Nanobody variants against ribosomal protein uS17

The nanobody covers a surface of the bacterial small ribosomal subunit protein uS17 that is built mostly from β-strands, with hydrophobic side chains lying among charged ones. Every structure and every effect on binding described here comes from computation, not from measurement.

The target sequence is MSKKILKGKVVSAKMQKTVVVAVELPKKHPIYGKMVKNTRRFKARIDNPIKEGDEVVIEECRPLSKEVTWIVTENLSEGKK

The starting nanobody is EVQLVESGGGVVQPGGSLRLSCAASGFTLRRHLMYWYRQAAGIERELIAAILGRNNIRYVDSVKGRFTISRDNSENTMYLQMNSLRAEDTGLYYCARLDSSPFVFRPDIEMDSWGQGTLVTVSS

Structure prediction before any mutation:
């Protein structure tokens, strides 16, 4: 239950077996109190081909390398052309 | 137009079983994160189960081991198999779709689409 699960969009698929996933996280503005979005980027390991633009679910895991601490657990865009 | 239609509710005795269905139209169920909620009279809706991926299914502790969520992508339908039903399982059961939130399994997540609900009554 300590592992985080996020939904995001693949913004880079140039690396072998790893994609970069952008996640828009809400953050309360410190002065105005309004909700704003802050985009974070995560490197995630993949088991299957995933292309730029795909919407995916990533799950936090033990580090697979220095920078890769997430794994793609679902490709919600699978089957789209 | 996005629609979710629940069915399969009814009256059962304690220890009985029901299977609920959630038929989706206006979107492809496989491409979205899908959830079951329930609501007893006078209480807020309670998240009970979610499909977060092919191998990523989550349940709250109160239903774990008794309820099974599944889906049939060819029928664009999600199911909730409920076994060993108890009186506290009585309520209106809803399916829901998540679209805009990056957080996928928290009790405070706001869904963007809901069905009308199907009533489950467990009484002797």

Residues are numbered sequentially along each chain, without an antibody numbering scheme. Mutations are always in the binder, and each variant is made from and compared with the baseline, the best design so far.

Val104 in CDR3 rests against the target's Ile5, so what does one more carbon do in V104L? The mutation is predicted to be deleterious. The variant cannot be placed reliably on the target, so we can only suspect that leucine fits this spot less well.

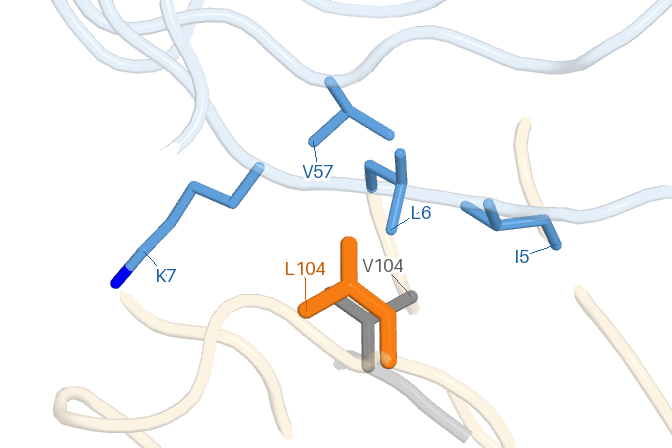
V104L near the target's Ile5, Leu6, Lys7 and Val57, with the old side chain in gray, the new one in orange and target residues in blue. Only one of the repeated predictions is pictured each time, with dashes for its possible hydrogen bonds; the text goes by what most predictions agree on, which may be fewer bonds.

What about L52D, at a CDR2 leucine that only grazes the target's Ile5, Val57 and Glu74? Computed binding goes down sharply. No dependable pose emerges, but a carboxylate would plausibly be unwelcome beside two hydrophobic residues and another acid.

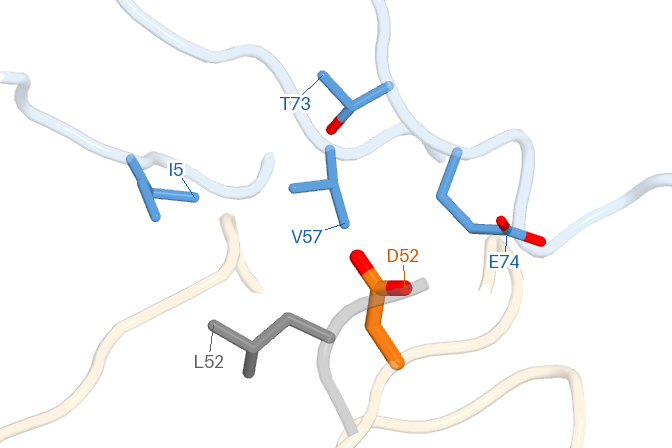
L52D, laid onto the earlier design's pose, with the target's Ile5, Val57, Thr73 and Glu74.

Phe103 in CDR3 lies against the target's Leu6, Leu25 and Pro26. How does F103I fare? It is predicted to bind more weakly. Its placement is uncertain, though a smaller, β-branched side chain may cover this patch less well than the ring.

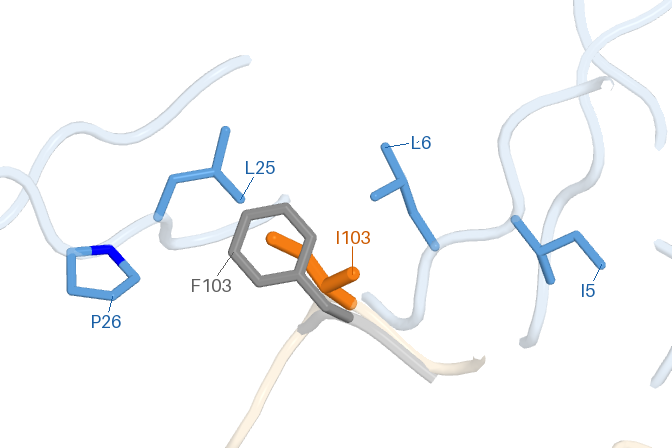
F103I with the target's Ile5, Leu6, Leu25 and Pro26.

Arg31 in CDR1 leans on the target's Lys80, and the backbone of Asp99 in CDR3 hydrogen bonds to the target's Lys7. What happens with R31E and D99Q together? The pair is predicted to be deleterious. Both mutations alter charge, and without a trustworthy structure or separate variants, neither can be singled out.

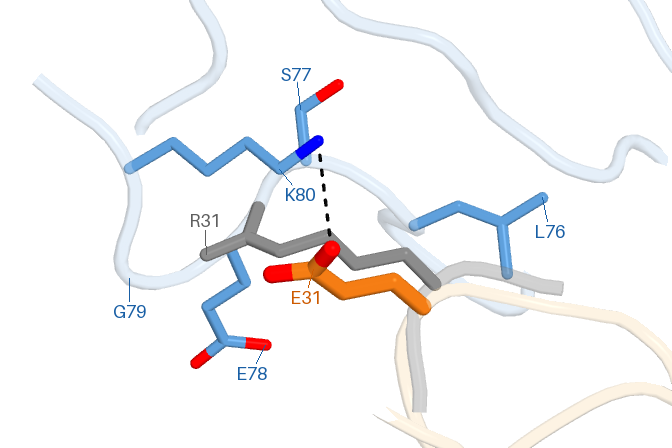
R31E beside the target's stretch from Leu76 to Lys80.

Leu33 in CDR1 contacts the target's Val57 and Leu76, while Asn55 in CDR2 has no lasting partner. Where do L33A and N55R take us? Computed binding goes up, and this variant becomes the baseline. Ala33 makes no consistent contact, whereas Arg55 forms a salt bridge with the target's Glu59 and rests on Thr73, despite lying near the like-charged Lys3.

The whole binder also shifts. Its Arg30 gains a hydrogen bond to the backbone of the target's Leu76, and its Arg31 gains a backbone hydrogen bond to Lys7 and a salt bridge with Glu55. In exchange, Pro102 loses its backbone bond with the target's Lys7, and Phe103 leaves Leu6 and Leu25. The new polar contacts may outweigh these losses, but the credit belongs to the two mutations jointly.

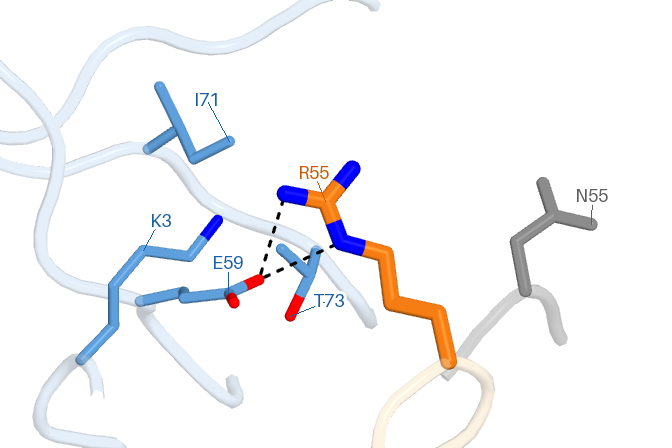
N55R with the target's Lys3, Glu59, Ile71 and Thr73.

Ser101 in CDR3 now touches the target's Leu6 and hydrogen bonds to the backbone of Lys7. What should we expect of S101F? It is predicted to bind far more weakly, and its pose is unresolved. Phenylalanine has no hydroxyl to offer and is probably too bulky to sit so close to the target's backbone.

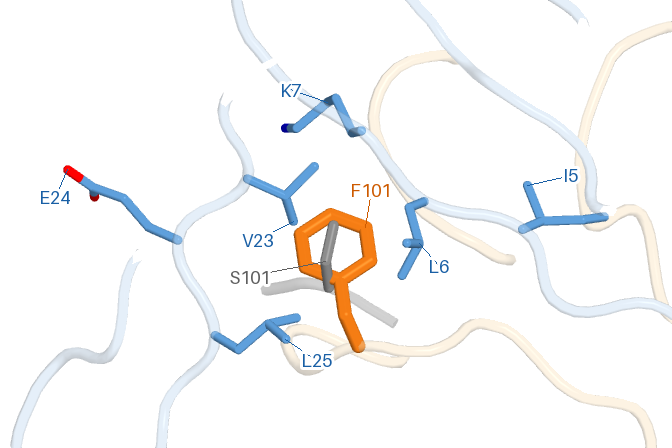
S101F with the target's Ile5 to Lys7 and Val23 to Leu25.

And if that serine, with the same contacts, is shortened by S101G, while D99S replaces an aspartate that now has no regular partner? Computed binding goes down. Ser99 stays unengaged, and Gly101 merely brushes the target's Pro26. Loss of the serine's contacts is a likely cause, although this variant cannot separate the two mutations.

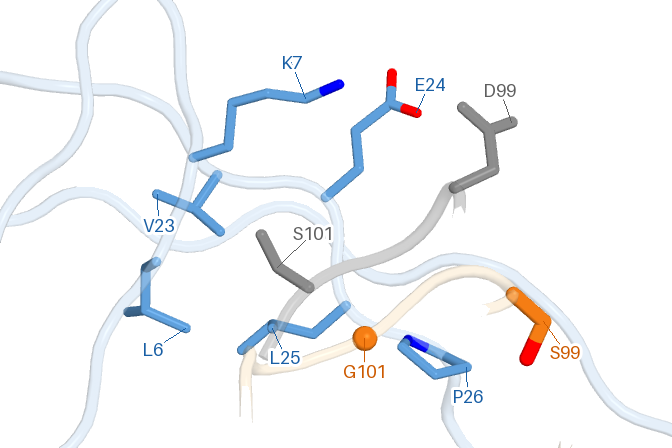
S101G and D99S with the target's Leu6, Lys7 and Val23 to Pro26.

Arg30 in CDR1 pairs with the target's Glu74, bonds to the backbone of Asn75 and Leu76, and lies along Leu76, while Arg55 holds the target's Glu59 and Thr73. What comes of R30T with R55H? Together they are predicted to be deleterious. There is no reliable structure to inspect, but removing two arginines that form salt bridges is a reasonable explanation.

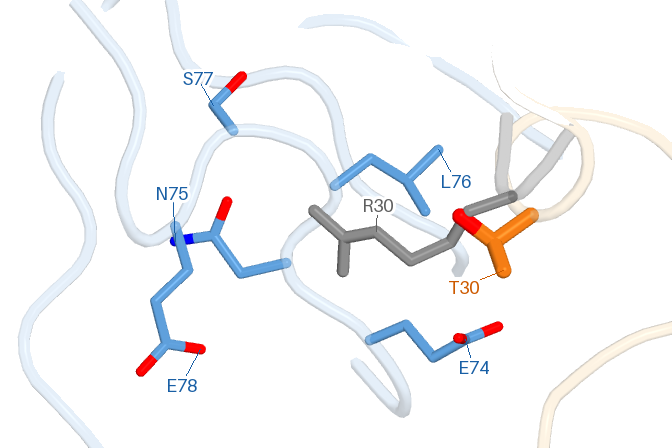
R30T beside the target's Glu74 to Glu78.

In the current pose, Val104 has no persistent contact with the target. Does V104E make any difference? It is predicted to be beneficial and joins the baseline. Glu104 has no persistent contact either, but elsewhere Asp99 gains a salt bridge with the target's Lys37, and Ser101 pairs its backbone with that of the target's Glu24. No direct contact explains the gain, which may come from a change in how CDR3 settles.

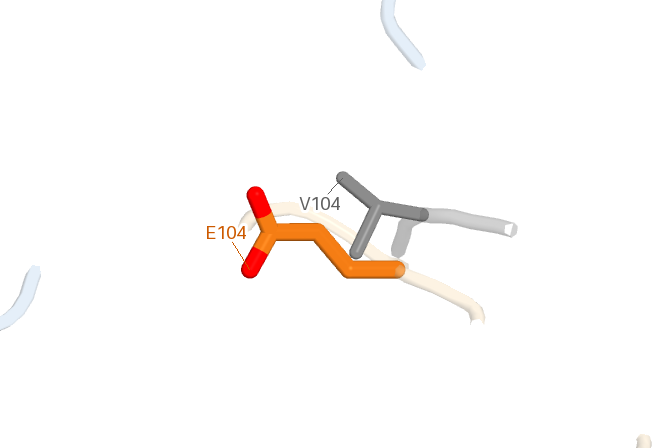
V104E, with no target residue close enough to be drawn.

In CDR2, Leu52 now sits on the target's Val57, and Asn56 sits on the target's Ile5. How do two tyrosines, L52Y and N56Y, compare? The variant is predicted to bind more weakly. Both rings meet Ile5, Tyr52 keeps Val57, and Tyr56 hydrogen bonds to the target's Glu59 and Thr73. The binder's Arg54 and Arg55 gain packing too, yet CDR3 loses its recent links to Lys37 and Glu24. Perhaps making room for the rings in one loop disturbs another.

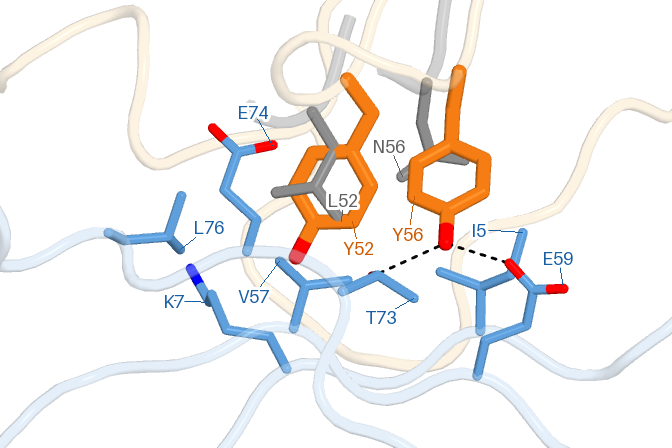
L52Y and N56Y with target residues including Ile5, Val57, Glu59 and Thr73.

What does S101G do alone, now that Ser101 engages the target's Leu6, Lys7 and Glu24? Computed binding goes down. Gly101 only skims the target's Leu25 and Pro26, and the pose shifts. Among other exchanges, Arg30 gains a salt bridge with the target's Glu74, while Asp99 loses the one with Lys37. Since both glycine and phenylalanine fall short, this position seems to suit a small side chain that can hydrogen bond.

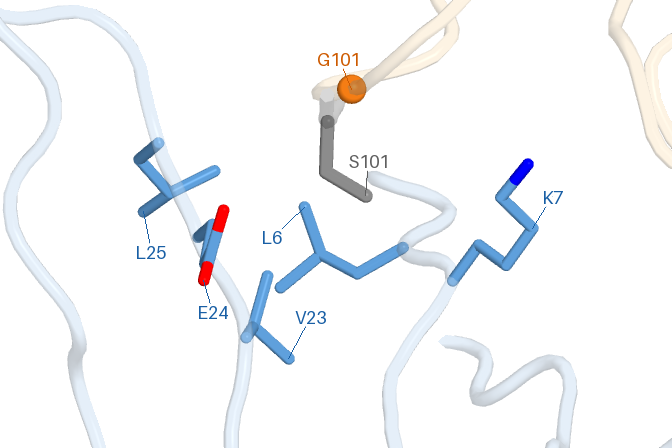
S101G with the target's Leu6, Lys7, Val23, Glu24 and Leu25.

In this baseline, Arg30 just hydrogen bonds to the backbone of the target's Leu76. What is the effect of R30M? It is predicted to be neutral, and the baseline keeps arginine. Met30 makes only glancing contact with Leu76, which suggests that the hydrogen bond contributes little in this pose.

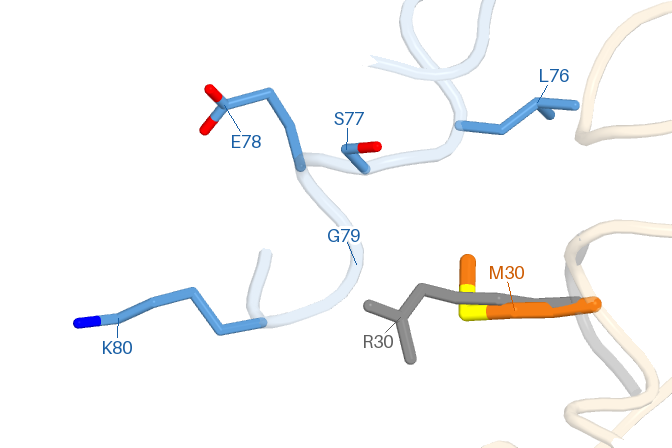
R30M beside the target's Leu76 to Lys80.

Phe103 now rests on the target's Ile5, and their backbones share a hydrogen bond. How does F103L turn out? Computed binding is essentially unchanged, so phenylalanine stays. Leu103 keeps both interactions, which probably explains the tolerance, while contacts elsewhere are traded. The earlier isoleucine differed in branching and also replaced a ring that was covering a different patch.

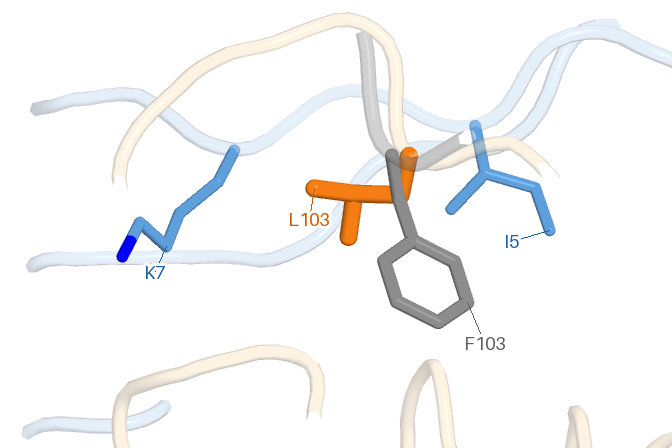
F103L with the target's Ile5 and Lys7.

Next door, Pro102 scarcely reaches the target's Ile5, Leu6 and Leu25. What follows from P102I? This variant is predicted to bind more tightly and becomes the baseline. Ile102 settles onto the target's Leu6, Leu25 and Pro26, the patch that Phe103 covered at the start. The pose shifts as well: Arg30 picks up the target's Asn75 and Leu76, Leu52 moves from Val57 to Ile5, and Arg55 and Asp99 lose their links to Glu74 and Lys37. Burying the hydrophobic patch is the likely benefit, though freeing the backbone from proline may also help.

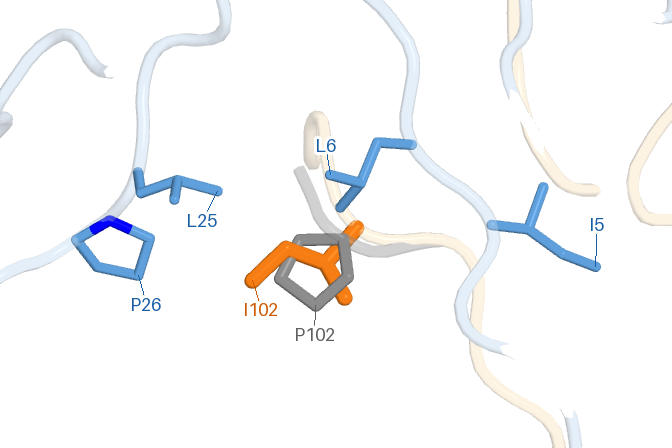
P102I with the target's Ile5, Leu6, Leu25 and Pro26.

Arg31 forms a salt bridge with the target's Glu55 and a backbone hydrogen bond to Lys7, whose positive charge lies close to its own. Which way does R31I tip the balance? Computed binding goes down. Ile31 keeps the backbone bond and meets the target's Leu76, but the lost salt bridge apparently matters more than the new packing or the relief from repulsion.

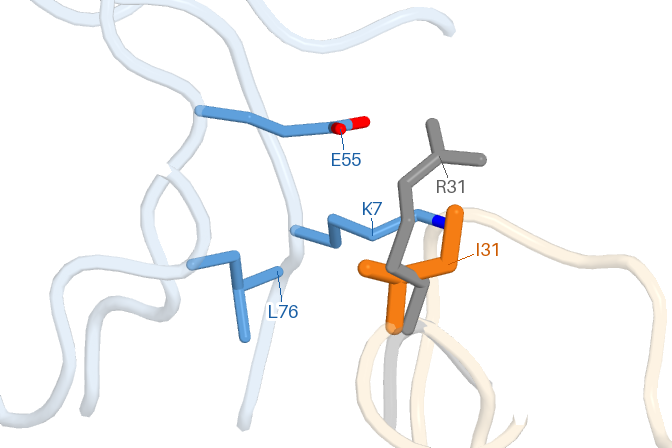
R31I with the target's Lys7, Glu55 and Leu76.

What if R31L puts a differently branched side chain in place of that arginine beside the target's Lys7 and Glu55? This too is predicted to be deleterious. Leu31 makes the same contacts as isoleucine, which points to the missing charge more than to shape.

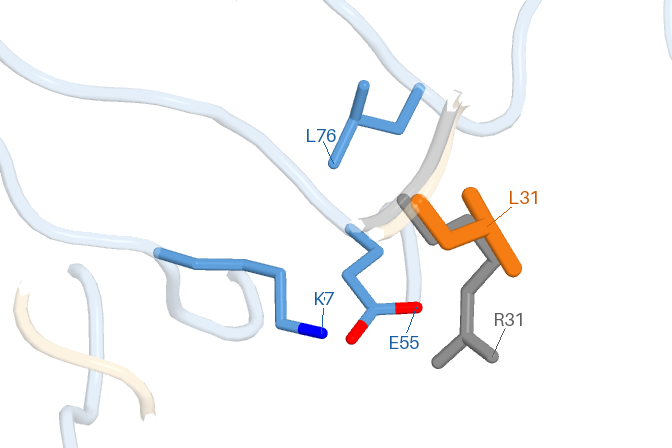
R31L with the target's Lys7, Glu55 and Leu76.

Arg30 at this point pairs with the target's Glu74, bonds to the backbone of Asn75 and lies on Leu76. How does R30T behave on its own? It is predicted to bind more weakly. Thr30 retains only a faint touch on Leu76. The contrast with the neutral R30M may arise because arginine now has a salt bridge to lose, or because methionine better preserves its length.

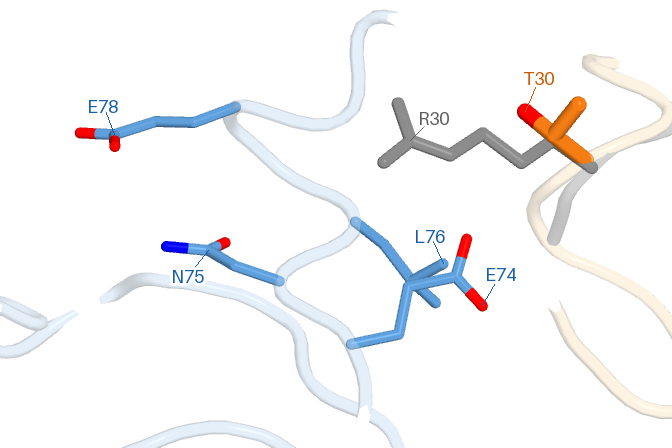
R30T with the target's Glu74, Asn75, Leu76 and Glu78.

The best design overall carries L33A, N55R, P102I and V104E. It is predicted to bind far more tightly than the start, with moderate confidence in the modelled interface.

Its sequence is EVQLVESGGGVVQPGGSLRLSCAASGFTLRRHAMYWYRQAAGIERELIAAILGRRNIRYVDSVKGRFTISRDNSENTMYLQMNSLRAEDTGLYYCARLDSSIFEFRPDIEMDSWGQGTLVTVSS

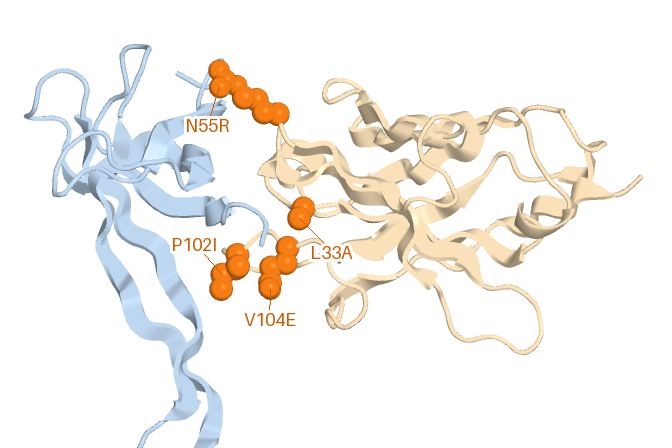
The final complex, with the target in pale blue, the binder in pale orange and the side chains that differ from the start as orange spheres.

What, then, does this target want from a binder? In CDR3, the predictions favor a small, hydrogen-bonding serine at 101 beside the backbone of the target's Lys7 and Glu24, and a hydrophobic isoleucine at 102 on its Leu6, Leu25 and Pro26. Binder position 103, against the target's Ile5, accepts phenylalanine or leucine, and glutamate is favored at 104 without any steady contact.

In CDR1, they favor arginines at 30 and 31, facing the target's Glu74 and Glu55. In CDR2, they favor keeping Leu52 and Asn56 against the target's Ile5. The binder's Arg55, favored together with Ala33, ends up on the target's Thr73, leaving Asn56 to bond with Glu59. Its Arg54 and framework Arg71 also engage Glu74, though neither is varied here.

The predictions argue against an acid at 52, paired tyrosines at 52 and 56, glycine or a bulky ring at 101, and trading a salt-bridged CDR1 arginine for a shorter, uncharged side chain. Because the modelled pose moves as mutations accumulate, each position is best judged by what it touches in the current baseline.